The binder, a nanobody, covered a largely hydrophobic surface of a bacterial DUF1778 domain-containing protein, made up of an exposed strand and the helices beside it.

Target sequence: MDNKTKIIAAYGVKEGKGKALVFEADLANKEDADFATDLEAVSATKPQNLQEFITRLVEVQKMPKQ

Starting nanobody: QVQLVESGGGLVQAGGSLRLSCAASGSSISGYFMGWYRQAPGKQRDFLAVILPGNKTLYADSVKGRFTISRDNAKNTAYLQMNSLKVEDTAVYYCAAIDDYDPDVYYWGQGTQVTVSS

Numbering runs sequentially along each chain, not by an antibody scheme. CDR2 and the adjoining framework lay along target strand A20–E24 and reached the helical residues F35 and L39, while CDR1 and CDR3 faced the helical stretch from L50 to K62. All structures and outcomes were computed rather than measured, so each verdict on binding is a prediction from a score of the modeled interface. Every candidate was compared with the parent sequence, the best design up to that point.

## Candidate 1: L58G/Y106F

Binder L58, in CDR2, sat against target L21, V22, F23 and L39, and Y106, in CDR3, rested on target Q51. The pair of edits was far inferior by the score. The nanobody could no longer be placed reliably. Stripping a leucine from a hydrophobic cluster seemed a likelier cause than losing a hydroxyl, though the edits were not separated.

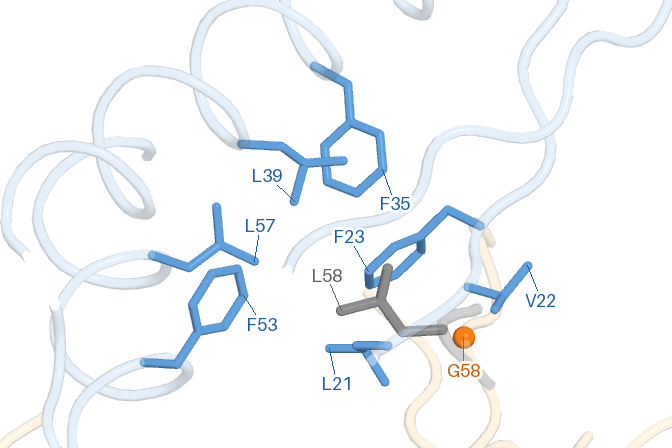
L58G with target L21, V22, F23, F35, L39, F53 and L57, showing the old side chain in gray, the new in orange and the target in blue. In every panel, a dashed line is a polar contact in that particular model; some don't hold up in repeat predictions, and the text doesn't count them.

## Candidate 2: L52K/I98Q

Binder L52, in CDR2, contacted target F35 and Q61, and I98, in CDR3, met target I54. The predicted effect was negative. K52 kept F35 and hydrogen-bonded to Q61, while Q98 still reached I54. Polar groups beside those nonpolar partners may have cost more in desolvation than the new bond repaid.

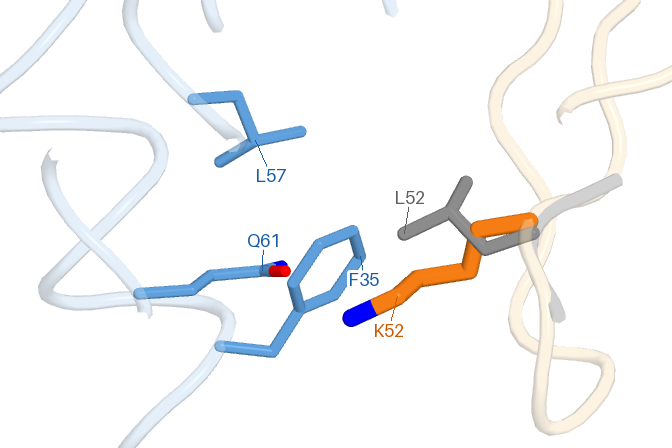
L52K with target F35, L57 and Q61.

## Candidate 3: Y59W

Binder Y59, in CDR2, made a backbone-to-backbone hydrogen bond with target V22. Tryptophan left the score about level. It kept that bond and leaned on target V22 and E24, but binder K64 lost both residues, including its salt bridge to E24. One set of contacts apparently replaced another.

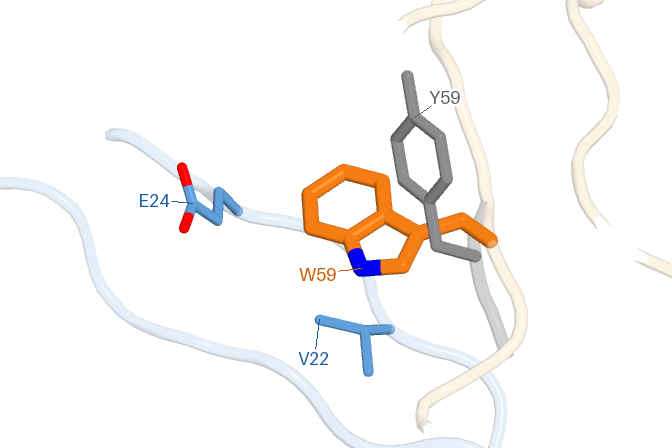
Y59W with target V22 and E24.

## Candidate 4: Y59F

This edit removed only the hydroxyl from the tyrosine whose backbone paired with target V22. No real change in affinity was predicted. The backbone bond survived, while binder K64 left target E24 and came near the like-charged target K6. Neither the hydroxyl nor that salt bridge seemed to count for much.

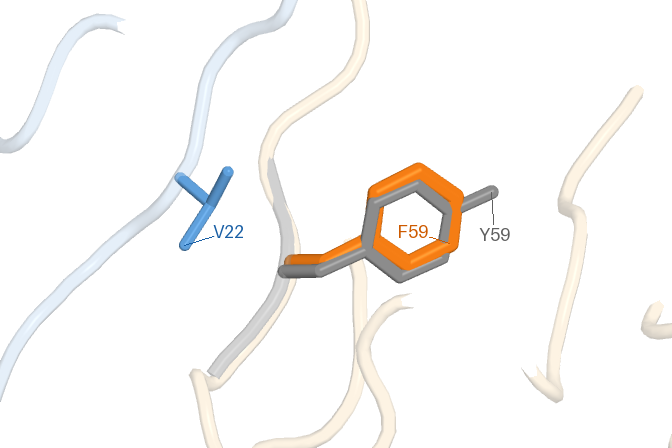
Y59F with target V22.

## Candidate 5: T57S/Y101G

Binder T57, in CDR2, grazed target V22 and F23, and Y101, in CDR3, brushed target K62. The predicted effect was neutral. S57 remained marginal and G101 made no lasting contact, suggesting that neither original side chain had contributed much.

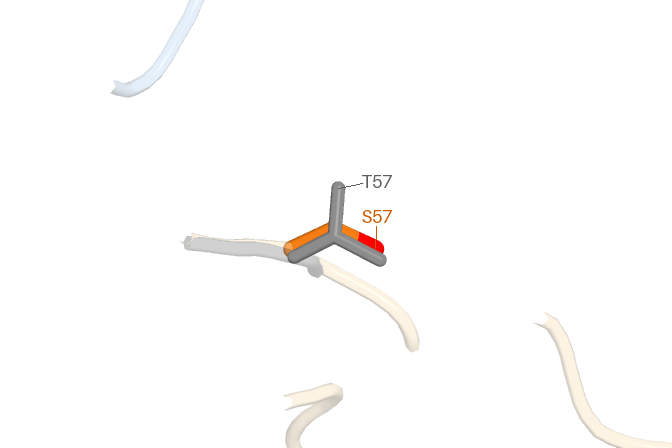
T57S, with no target residue close enough to be drawn.

## Candidate 6: G54T/Y101D

Binder G54, in CDR2, had no persistent target contact, and Y101 lay at the fringe near target K62. This candidate was superior by the score and became the parent sequence. T54 stayed clear of the target and D101 only skimmed K62, so the contacts did not explain the gain. Attraction between aspartate and lysine was plausible, as was a stiffer CDR2.

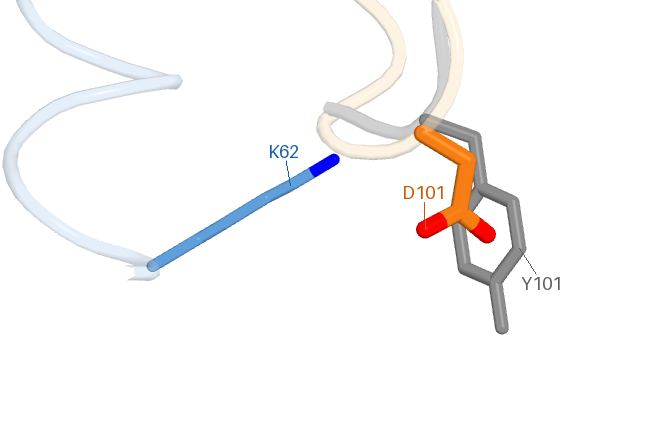
Y101D with target K62.

## Candidate 7: P53V/Y106D

Binder P53, in CDR2, made no regular contact with the target, whereas Y106 lay against target Q51. Together the edits were expected to reduce affinity. V53 also stood apart, and D106 hardly reached Q51, although binder P103 gained a backbone hydrogen bond to it. A carboxylate may have been poorly accommodated at this edge, but the proline's loss could not be excluded.

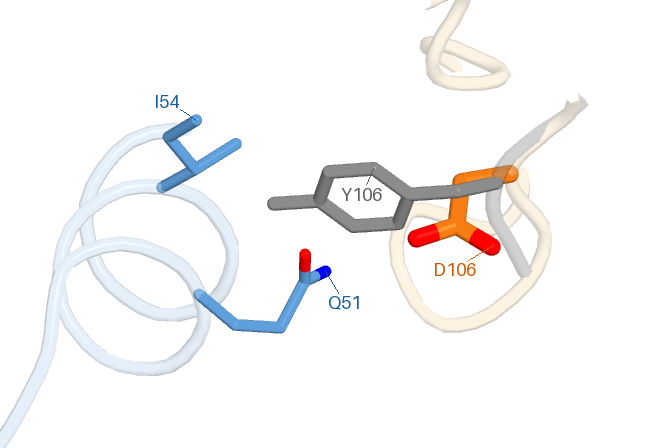
Y106D with target Q51 and I54.

## Candidate 8: T57I/D104S

Binder T57 was only loosely in touch with target V22 and F23, as was D104, in CDR3, with target Q51 and T55. The predicted effect was positive, and both edits were carried forward. I57 remained peripheral, S104 just reached Q51, and binder D100 lost a backbone hydrogen bond to target K62. The contacts offered no clear explanation, though isoleucine's strand preference or removal of a charge near the helix might have helped.

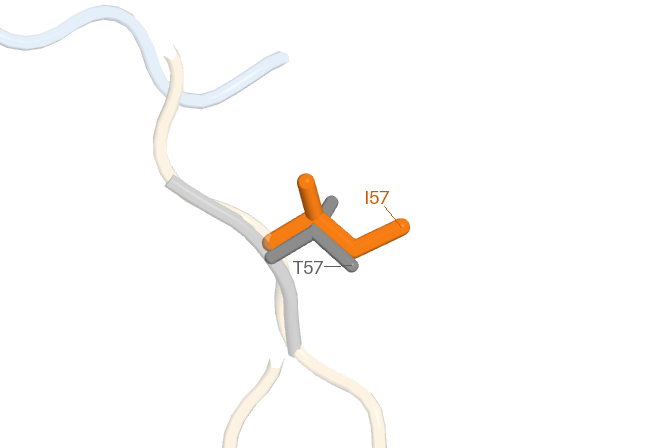
T57I, with no target residue close enough to be drawn.

## Candidate 9: I98R/P103Y

In CDR3, binder I98 rested on target I54, and P103 on target T55 and V58. The combination proved inferior by the score. Both new residues kept those partners, and R98 added hydrogen bonds to target T55 and the Q51 backbone. As in candidate 2, extra polar bonds brought no net benefit, perhaps because a charge was partly buried or the loop missed its rigid proline.

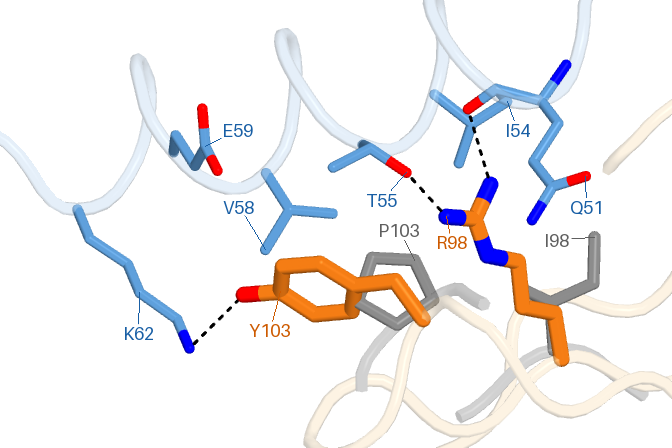
I98R/P103Y with target Q51, I54, T55, V58, E59 and K62.

## Candidate 10: Y59F

Binder Y59, still backbone-bonded to target V22, was changed to phenylalanine in the newer parent sequence. The score was essentially unmoved. The bond persisted while binder K64 lost target V22 and its salt bridge to E24, again suggesting that this ion pair was dispensable.

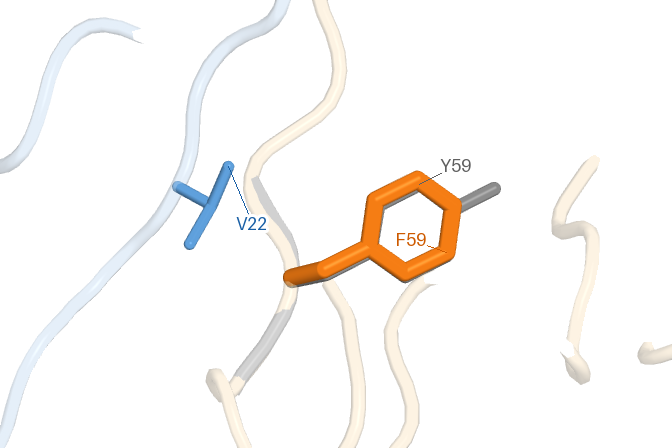
Y59F in the newer parent sequence, with target V22.

## Candidate 11: F33A

Binder F33, in CDR1, lay against target I54 and V58 in the parent sequence. Alanine was expected to reduce affinity sharply. It made no lasting contact, and new interactions of binder L52 with target L57, and of the binder S104 backbone with target Q51, did not compensate. A methyl group probably left a gap over this hydrophobic helix face.

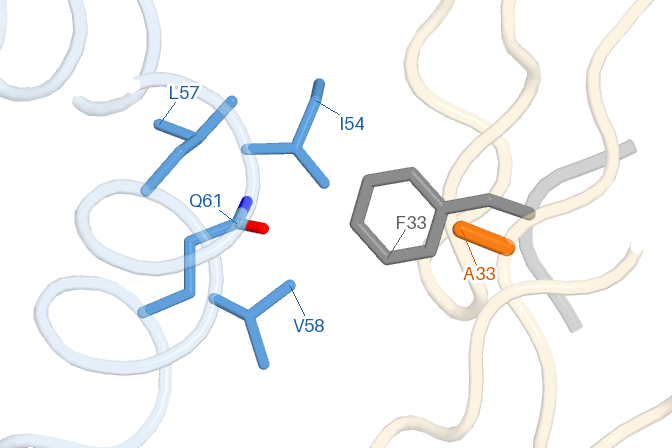
F33A with target I54, L57, V58 and Q61.

## Candidate 12: I57Y/P103V

Binder I57 skirted target V22 and F23, while P103 sat on target T55 and V58. Here the predicted effect was negative. Y57 stayed marginal. V103 kept the proline's partners and added target I54, but binder I98 lost I54 and binder K64 drew away from target E24. Valine may have reshaped CDR3 unfavorably, though the tyrosine could share the blame.

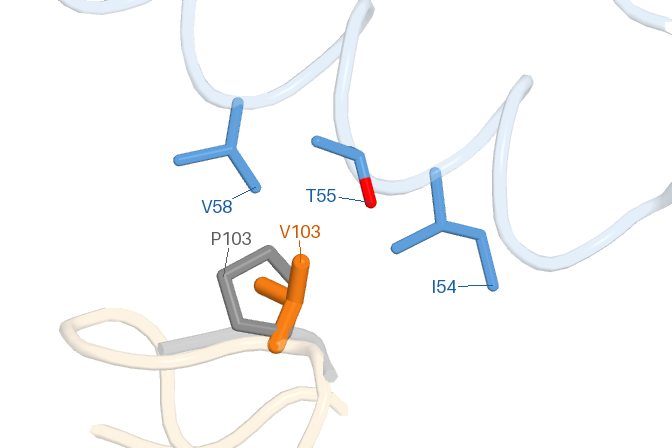
P103V with target I54, T55 and V58.

## Candidate 13: F33L

Leucine replaced the binder phenylalanine that covered target I54 and V58. The edit was expected to enhance affinity and entered the parent sequence. L33 contacted only V58, and binder K56 lost a salt bridge to target E31, so added contacts were not the reason. Taken with the alanine result, this suggested a space that needed hydrophobic filling but suited a smaller, branched side chain better than a ring.

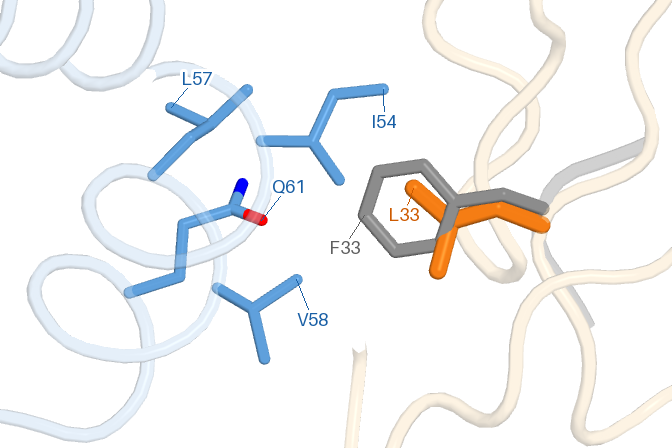
F33L with target I54, L57, V58 and Q61.

## Candidate 14: L33F/L58Y

Binder L33 touched target V58, and L58 now nestled among target F23, F35 and L39. By the score, this candidate was far inferior. No dependable binding mode emerged. Because restoring F33 simply recreated the previous parent sequence, which had docked well, the collapse pointed to L58Y. The pocket was probably too tight for tyrosine, just as glycine had probably left it empty.

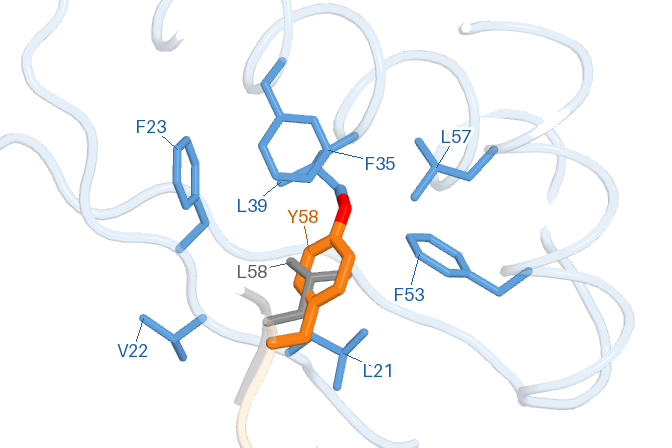
L58Y with target L21, V22, F23, F35, L39, F53 and L57.

## Candidate 15: I57W/Y106S

Binder I57 had only glancing contact with target V22 and F23, and Y106 covered target Q51. A reduction in affinity was predicted. W57 settled against target F23 and E24, while binder L58 exchanged target F23 for L21. S106 lost touch with the target, and the binder P103 backbone bonded to Q51. The tryptophan may have disturbed the neighboring leucine's fit, although its effect was not isolated.

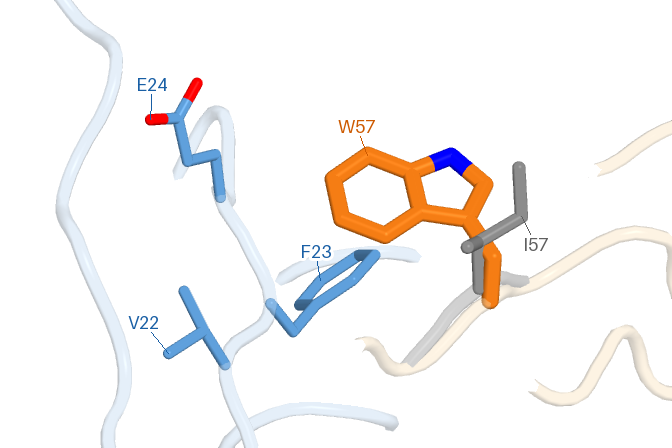
I57W with target V22, F23 and E24.

## Candidate 16: P53V/Y106A

Binder P53 stood away from the target, and Y106 leaned on target Q51. The result was comparable to the parent sequence by the score. Neither new residue held a contact, binder I98 lost target I54, and binder K56 regained its salt bridge to target E31. The tyrosine thus appeared nonessential, hinting that candidate 7 had suffered from the aspartate itself, albeit in a different background.

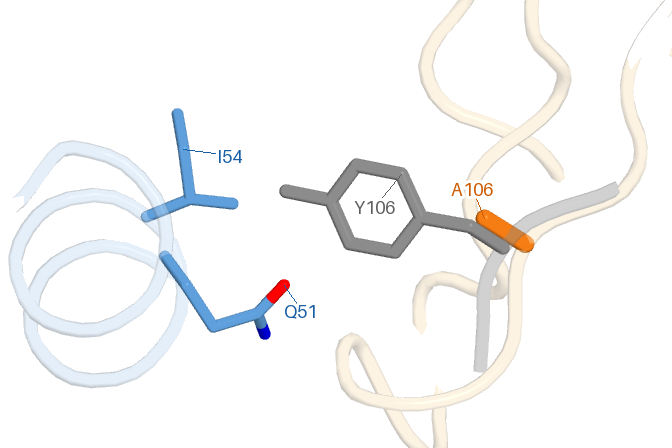
Y106A with target Q51 and I54.

## Candidate 17: S28T/P53V

Neither binder S28, in CDR1, nor P53 engaged the target consistently. Predicted affinity stayed about the same. Both replacements remained off the interface, which probably explained the tolerance, and a new salt bridge between binder D101 and target K62 brought no evident gain.

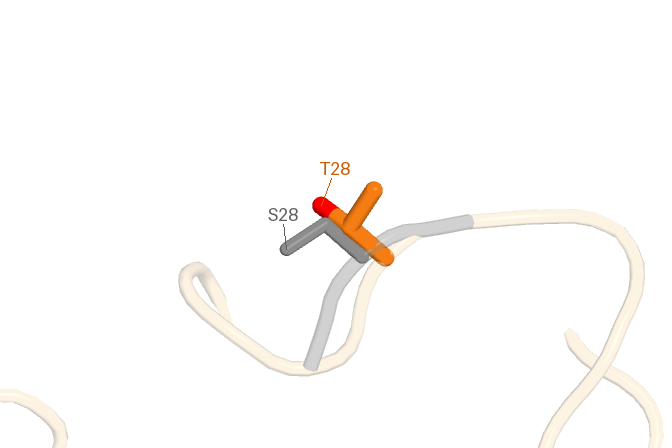
S28T, with no target residue close enough to be drawn.

## The best design and what the target wanted

Candidate 13 was the best overall, carrying F33L/G54T/T57I/Y101D/D104S. It was far superior to the starting design by the score, and its interface was predicted with confidence.

Final nanobody: QVQLVESGGGLVQAGGSLRLSCAASGSSISGYLMGWYRQAPGKQRDFLAVILPTNKILYADSVKGRFTISRDNAKNTAYLQMNSLKVEDTAVYYCAAIDDDDPSVYYWGQGTQVTVSS

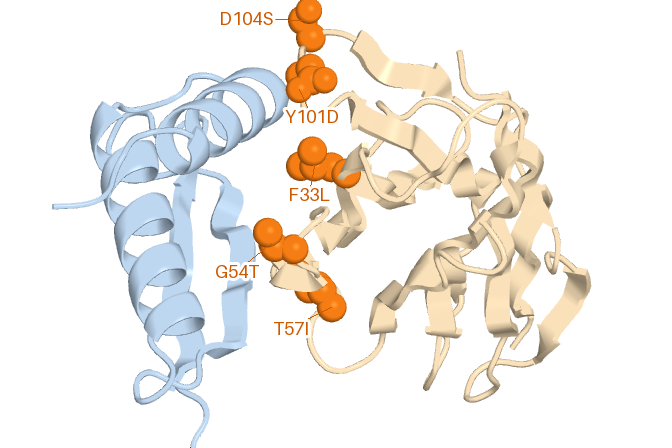
The final complex, with the target in pale blue, the binder in pale orange and the side chains that differ from the start as orange spheres.

The predictions favored well-fitted aliphatic side chains at the core. Binder position 58 did best with leucine among target F23, F35 and L39, and both glycine and tyrosine accompanied a loss of reliable docking. At binder position 33, over target V58, leucine was preferred to phenylalanine and greatly to alanine. Paired edits also argued, less directly, for keeping binder L52 on target F35, I98 on target I54, and P103 on target T55 and V58.

Along the strand, binder position 59 kept its backbone bond to target V22 with any of the aromatics tried. Binder Y37 and F47 on target L50, K56 paired with target D32, and D61 bonded to target A20 completed the interface but were never edited. At the rim, the predictions favored binder T54 with D101 and I57 with S104, each supported only as a pair.

They argued against polar or charged replacements at binder positions 52 and 98 and, more tentatively, against large aromatics at 57 or aspartate at 106. Peripheral salt bridges came and went with little predicted consequence, and added hydrogen bonds were no substitute for a close hydrophobic fit.